A helical minibinder against Immunity protein 42

A phenylalanine on one strand of Immunity protein 42 marks this site, lying against both the second and third helices of a 66-residue minibinder. From there the third helix runs across glutamate-rich strands and loops toward a methionine and a tyrosine of the target.

Target sequence: MILYFLEPEVSGGHGEYTIYGTEEIATEGISEKVKYLHYEFEGWLGDDLLESTPAFIISSKLGTELENSDFIDYKLEECLITKSDEFIEMYPDKEIPTFRRFIPLGTIEVEEENFKNWSGYHFCLSPKGELVVTQEALDFLNRFSIDNCFITPLTQE

Starting binder: SIYERFLAMLVDTLDKFKSGEITYEEAQARLQMIVEMIRAVPDHKLRRQLRLAYIIYVRRVERAAQ

Folding the sequences together gives this model.
Amino acid sequence: MILYFLEPEVSGGHGEYTIYGTEEIATEGISEKVKYLHYEFEGWLGDDLLESTPAFIISSKLGTELENSDFIDYKLEECLITKSDEFIEMYPDKEIPTFRRFIPLGTIEVEEENFKNWSGYHFCLSPKGELVVTQEALDFLNRFSIDNCFITPLTQE
Amino acid sequence: SIYERFLAMLVDTLDKFKSGEITYEEAQARLQMIVEMIRAVPDHKLRRQLRLAYIIYVRRVERAAQ
Repeated sequence: MILYFLEPEVSGGHGEYTIYGTEEIATEGISEKVKYLHYEFEGWLGDDLLESTPAFIISSKLGTELENSDFIDYKLEECLITKSDEFIEMYPDKEIPTFRRFIPLGTIEVEEENFKNWSGYHFCLSPKGELVVTQEALDFLNRFSIDNCFITPLTQE
Repeated sequence: SIYERFLAMLVDTLDKFKSGEITYEEAQARLQMIVEMIRAVPDHKLRRQLRLAYIIYVRRVERAAQ
């Protein structure tokens, strides 16, 4: 069984309106460290799947197709999207599509180029916030722009 | 530090492009080489920090080209 560790385009970071969890040790999983995401763009190379760990965002185009698919092991949540002052200065007329927060519901552990304790889901997060997907999920994502995503094959430990 | 070494390469690329020492095409080639080197960094958290620095310097080189 081969799974894929994805490192999507990093186009920005957590903006000032991001709300973090109240307990430093979240028992609900790493996604709960960010209760509400504000994603502030510093640039954009055009990918439909972006990251600012432990958070991920997907374009509305990708999100709509995901909702029309048979995949069920994720949540989509609204997030605040802004552009930094330098982004606006450089790209005053550049349109950024709508993005939503993408939260994988599966769990897994990653160590180097191996995995263990896979939940059996198509979209998984490790305790360190590593995004791991099945081949079927990767084939789906490849129908969109993920040109700047690092993809590392993982084998079972 | 590894982060400081990568940041120095990004800064150098921008400075040389701004001064006219390298062309835009040469700056783009250097940026592409840097992102490929980032892929080889073993620490995931460090790769993420470097990719953020990378996107900022891609933007800055593009601004300098206008």

All structures and binding outcomes here come from prediction, and none has been measured. Each variant is made from the best design so far, the incumbent, and compared with it.

1. L52I decreases predicted affinity sharply. The binder's Leu52 rests against target Val10, Gly12 and Glu42, and with isoleucine no reliable complex emerges. Since both are hydrophobic, the likely problem is branching next to the backbone.

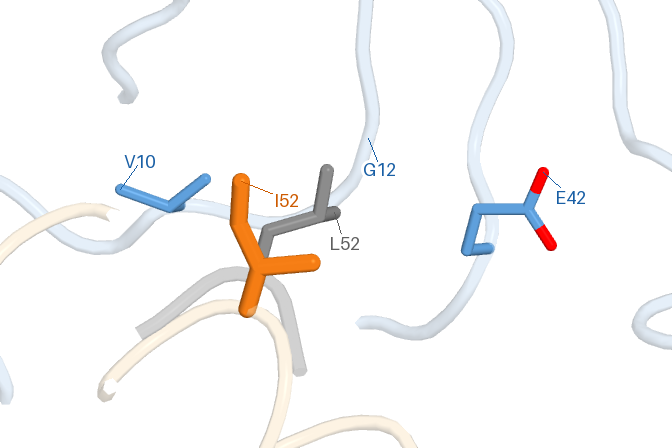
L52I beside target Val10, Gly12 and Glu42, with the old side chain gray, the new one orange and target residues blue. In every panel, a dashed line is a polar contact in that particular model; the discussion ignores those that don't recur across predictions.

2. R51S+Q66L is predicted to bind far worse and cannot be placed with confidence. Binder Arg51 forms salt bridges with target Glu7 and Glu51, hydrogen-bonds to the Glu7 and Pro8 backbone, and lies against Val10 and Phe150. Binder Gln66 only touches target Met90, making the arginine the likelier loss.

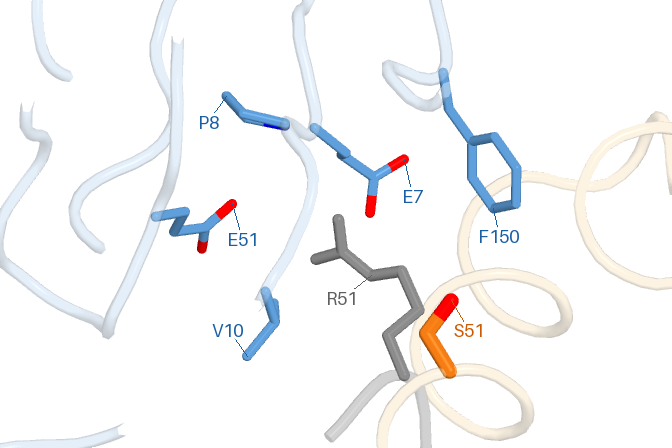
R51S with target Glu7, Pro8, Val10, Glu51 and Phe150.

3. R63K leaves predicted affinity about the same and is not kept. Lysine retains the contact with target Met90 but loses the salt bridge to Glu89, which therefore seems dispensable.

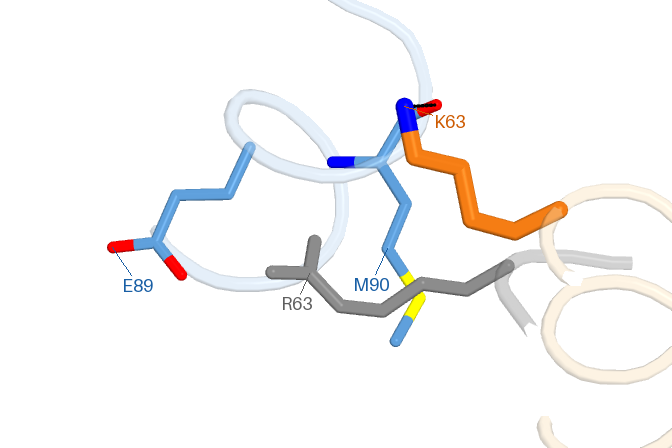
R63K with target Glu89 and Met90.

4. R51V+R63M is far inferior by the score, with no dependable binding mode. Neither replacement can pair with the target's glutamates, Glu7 and Glu51 for the first site or Glu89 for the second. Since the Glu89 bridge looks expendable, suspicion falls on losing binder Arg51.

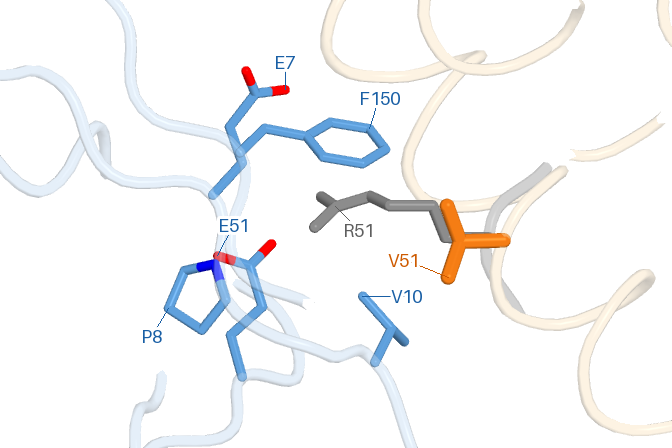
R51V with target Glu7, Glu51 and Phe150.

5. With R47K+E62P, predicted affinity decreases steeply and the docking becomes uncertain. Binder Arg47 pairs with target Glu7, and binder Glu62 hydrogen-bonds to target Tyr91. Proline probably disrupts the helix, though lysine may contribute.

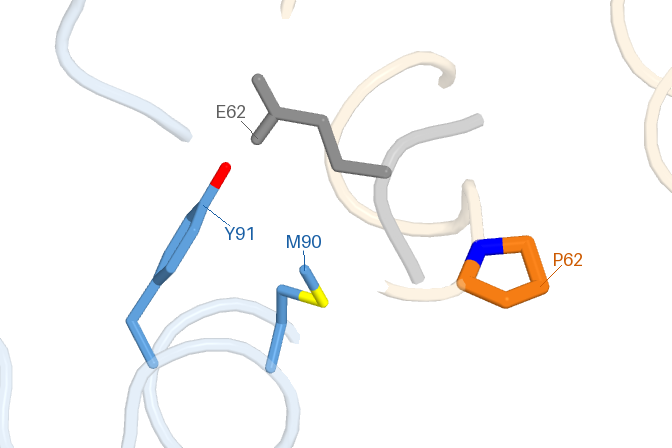
E62P laid onto the earlier pose, near target Met90 and Tyr91.

6. R60V is predicted to bind much worse, yielding no convincing complex. It removes a salt bridge to target Glu86, but valine is also a poor helix former, so the lost charge need not be the cause.

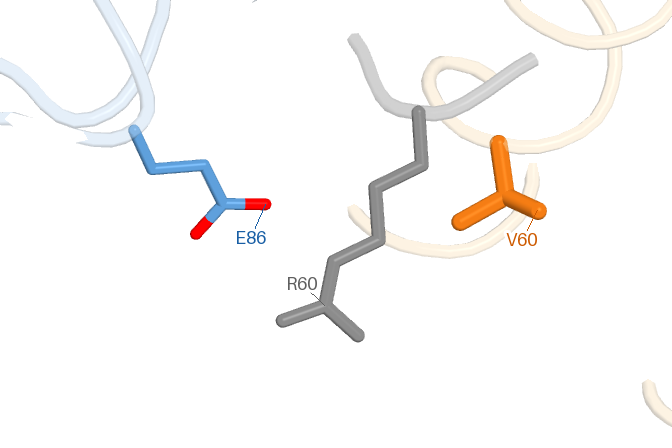
R60V with target Glu86.

7. R39L+R63K brings a large decrease in predicted affinity and an unsettled placement. R63K alone is tolerated near target Glu89 and Met90, which implicates R39L. Binder Arg39 leans on target Phe150, where a long, positively tipped side chain may fit better than a branched hydrophobe.

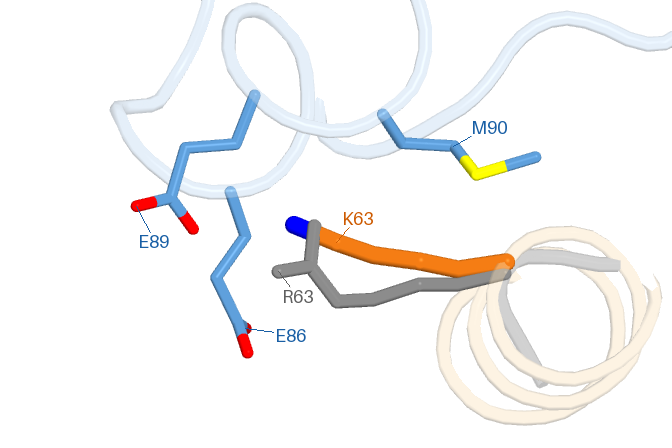
R63K laid onto the earlier pose, near target Glu86, Glu89 and Met90.

8. I56N+Q66L is greatly inferior by the score, and its interface cannot be modelled reliably. In the incumbent, Ile56 touches target Glu42 and Gln66 touches target Met90. Asparagine may weaken both packing and helix, but the mutations cannot be separated.

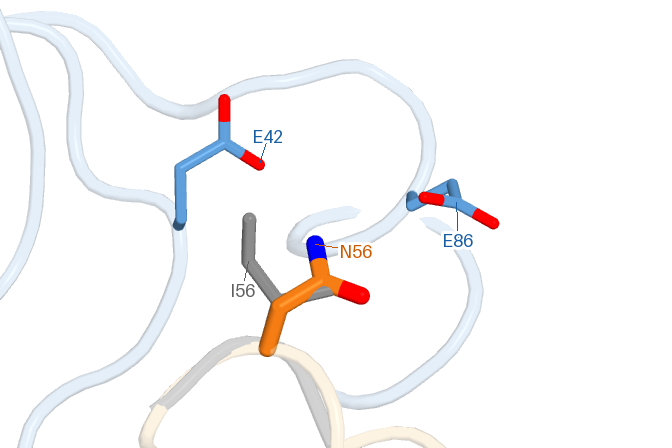
I56N laid onto the earlier pose, near target Glu42 and Glu86.

9. For R47N+R51L, predicted affinity decreases heavily, leaving no trustworthy pose. Both binder arginines form salt bridges with target Glu7, and their neutral replacements presumably leave that acid without a partner.

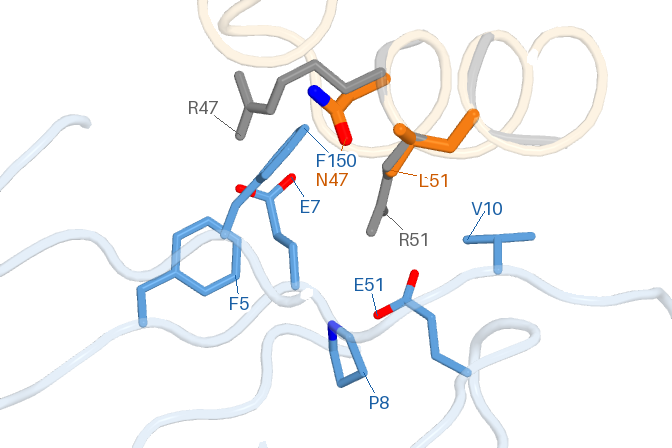
R47N+R51L laid onto the earlier pose, near target Glu7, Glu51 and Phe150.

10. R47D+R48M is predicted to bind far worse and finds no clear seat. Aspartate puts negative charge where binder Arg47 meets target Glu7, a plausible repulsion. Methionine also gives up the hydrogen bond from binder Arg48 to target Thr53.

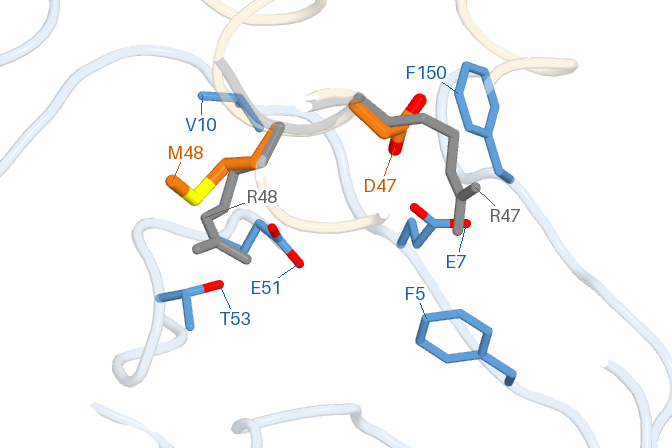
R47D+R48M laid onto the earlier pose, near target Glu7, Glu51 and Thr53.

11. R48E increases predicted affinity greatly and becomes the incumbent. Arginine here contacts only target Thr53, whereas glutamate hydrogen-bonds to both its side chain and backbone and also nestles against Val10, Glu51 and Ser52. Binder His44 gains a hydrogen bond to target Glu51. The closer fit apparently outweighs having like charges side by side.

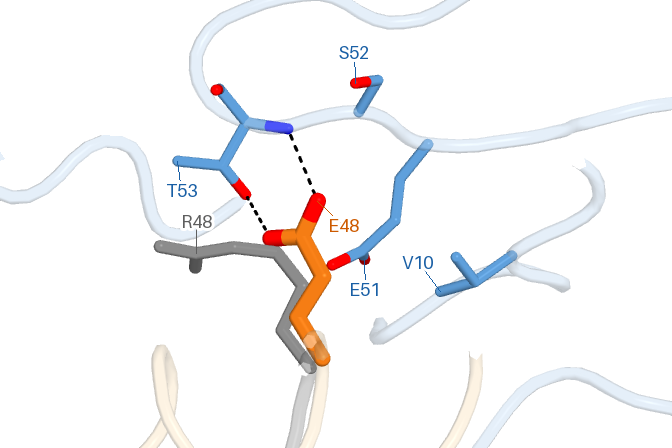
R48E with target Val10, Glu51, Ser52 and Thr53.

12. H44R+R59M is predicted to bind better, and both mutations are carried forward. Binder Arg44 exchanges histidine's contacts with target Phe5, Glu7 and Glu51 for hydrogen bonds to Thr53 and the Lys128 backbone. Binder Met59 trades salt bridges to target Glu42 and Glu86 for packing against Gly43, Phe87, Tyr91 and Lys94, while its backbone hydrogen-bonds to Tyr91. Elsewhere, binder Arg51 regains its bridge to target Glu7, and binder Glu62 loses its bond to target Tyr91. Either mutation could supply the gain.

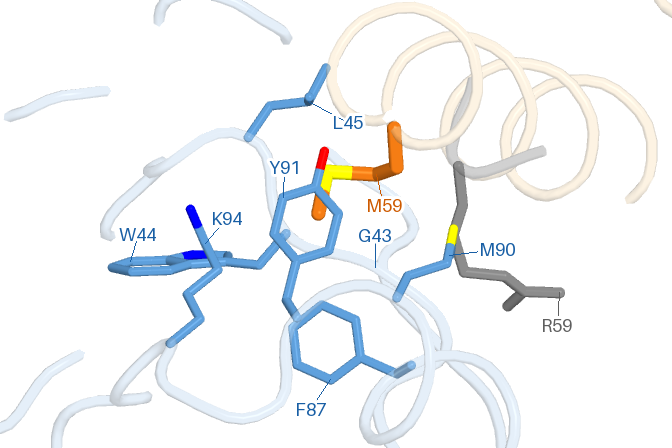
R59M with target Gly43, Phe87, Tyr91 and Lys94.

13. I55R+M59A decreases predicted affinity drastically, and no credible complex results. Binder Ile55 sits against target Glu9, Gly43 and Leu45, where arginine may be too bulky. Alanine meanwhile removes most of the side chain that reaches target Phe87, Tyr91 and Lys94.

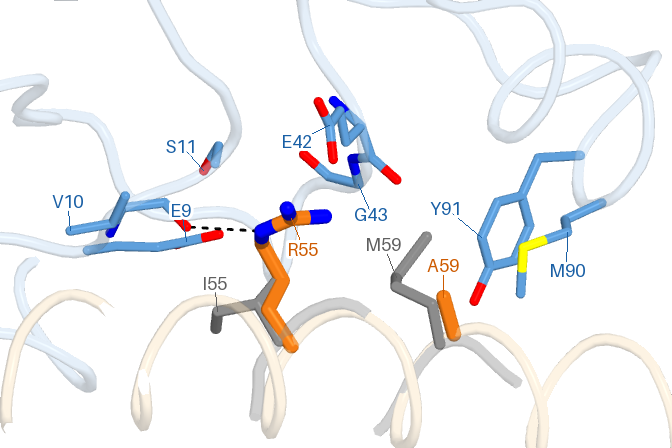
I55R+M59A with target Glu9, Gly43 and Tyr91.

14. R39K+R63K is about level by the score, so the incumbent stands. Binder Lys39 still meets target Phe150 but drops a hydrogen bond to the Ile151 backbone, while binder Ile38 picks up contact with that phenylalanine. Binder Lys63 reproduces arginine's contacts with target Met90 and Tyr91. Lysine seems adequate at both positions.

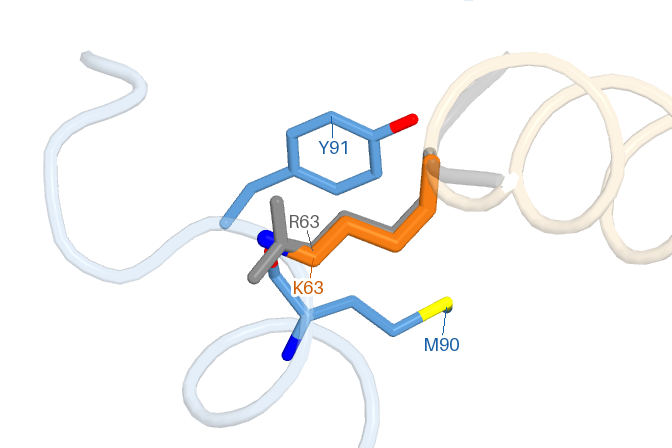
R63K with target Met90 and Tyr91.

15. V58A+Q66H is predicted to bind about as well and is set aside. Alanine still reaches target Leu45, and histidine forfeits only a glancing contact with target Tyr91. Neighboring contacts shift a little, but neither original side chain appears essential.

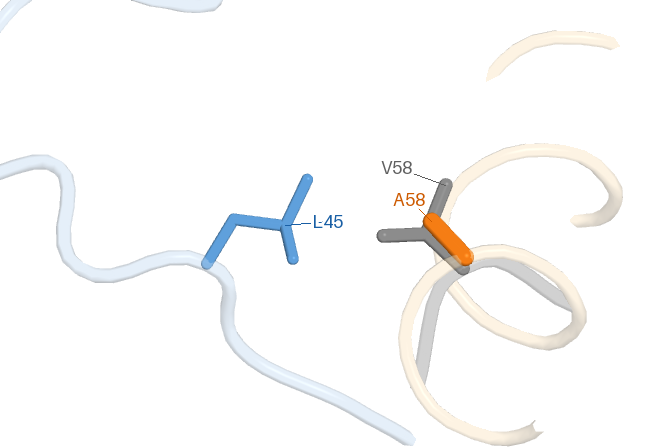
V58A with target Leu45.

16. M33E+I55T is superior by the score and becomes the incumbent. Binder Thr55 keeps isoleucine's packing against target Gly43 and Leu45, loses Glu9, and adds a hydrogen bond to the Val10 backbone. That bond is an attractive explanation, since binder position 33 makes no lasting target contact before or after, but an indirect effect of M33E remains possible.

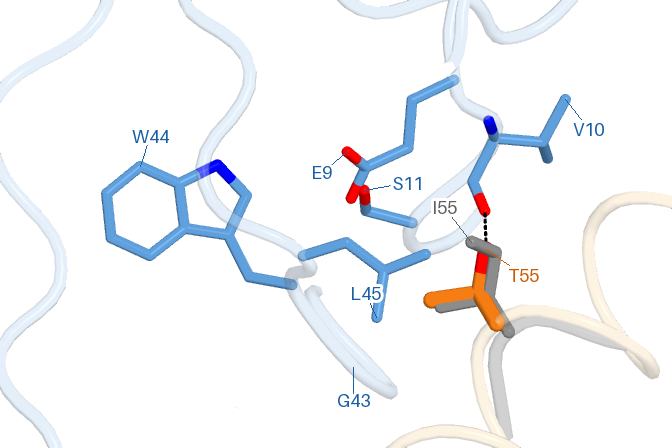
I55T with target Glu9, Val10, Gly43 and Leu45.

17. With R39I+R47H, the design is predicted to bind much worse and loses its well-defined placement. Both binder arginines lie against target Phe150, and Arg47 also bridges to target Glu7. The shorter, mostly neutral histidine probably cannot sustain that pairing, and isoleucine may fit poorly beside the ring.

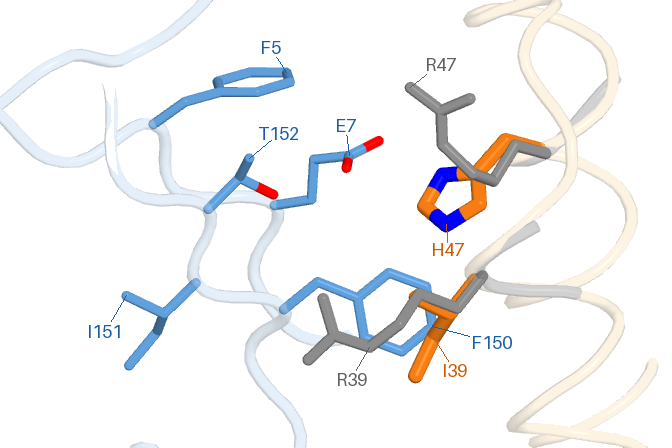
R39I+R47H laid onto the earlier pose, near target Glu7, Phe150 and Ile151.

18. V35M+R60M leaves predicted affinity essentially unchanged and is not adopted. Binder Met35 touches target Phe150 as valine does. Binder Met60 loses the salt bridge to target Glu86 but keeps its backbone hydrogen bond to Tyr91. The bridge seems optional in this background, consistent with R60V suffering from its shape.

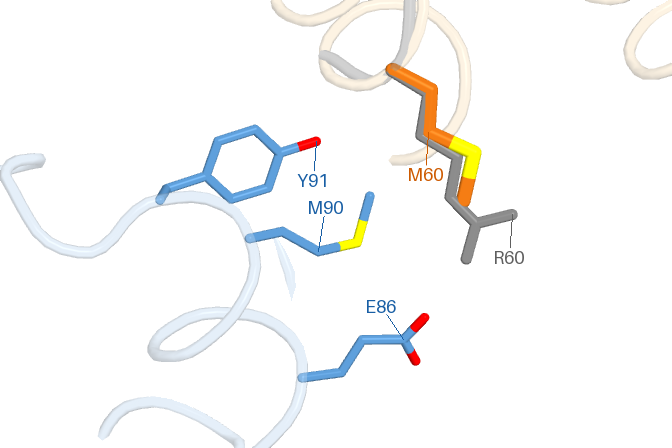
R60M with target Glu86, Met90 and Tyr91.

19. R47I+R51N is far inferior by the score. The binder adopts a different pose in which neither new residue holds on to the target. Losing the arginines' network around target Glu7, Glu51 and Phe150 probably removes what fixes the helix in place.

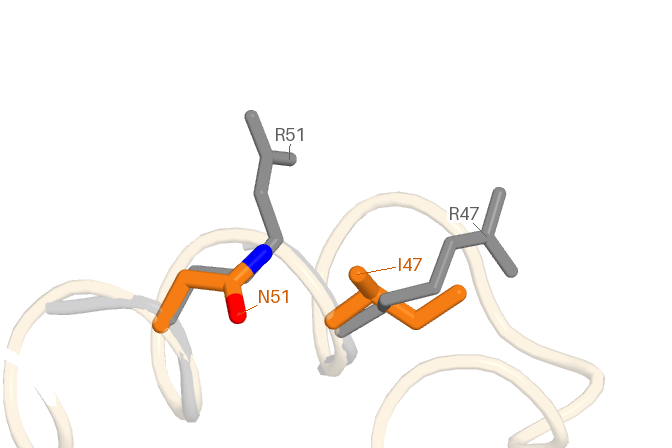
R47I+R51N with the old binder laid onto the new pose and no target residue close enough to draw.

The best design is variant 16, which carries M33E+H44R+R48E+I55T+R59M. It has a confidently modelled interface and is predicted to bind far better than the start.

Final binder: SIYERFLAMLVDTLDKFKSGEITYEEAQARLQEIVEMIRAVPDRKLREQLRLAYTIYVMRVERAAQ

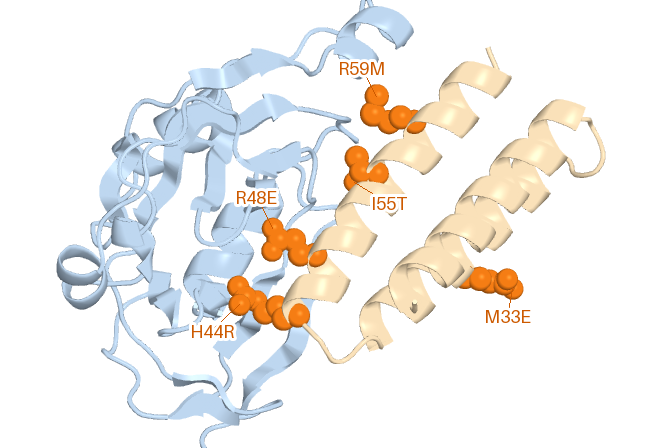
The final complex, with the target pale blue, the binder pale orange and side chains that differ from the start as orange spheres.

The predictions favor a binder anchored by Arg47 and Arg51 at target Glu7, with Arg51 also reaching target Glu51 and nearby backbone. These arginines join binder Val35, Ile38 and a long basic residue at 39 around target Phe150. Target Thr53 is best served by binder Glu48, the clearest single gain despite the acidic surroundings. Binder Arg44 beside it, a small hydrogen-bonding Thr55 at the target's Val10 backbone, and a flexible, hydrophobic Met59 between target Trp44, Leu45 and Tyr91 are also favored, though each arrives with a second mutation.

There is latitude for alanine at binder position 58, methionine at 35 and 60, and lysine at 39 and 63. The predictions argue against replacing Arg47 or Arg51, and against branching near the backbone at 52 or 60. Less directly, from paired mutations, they disfavor branched hydrophobes at 39, arginine at 55 with alanine at 59, asparagine at 56, and proline within the binding helix.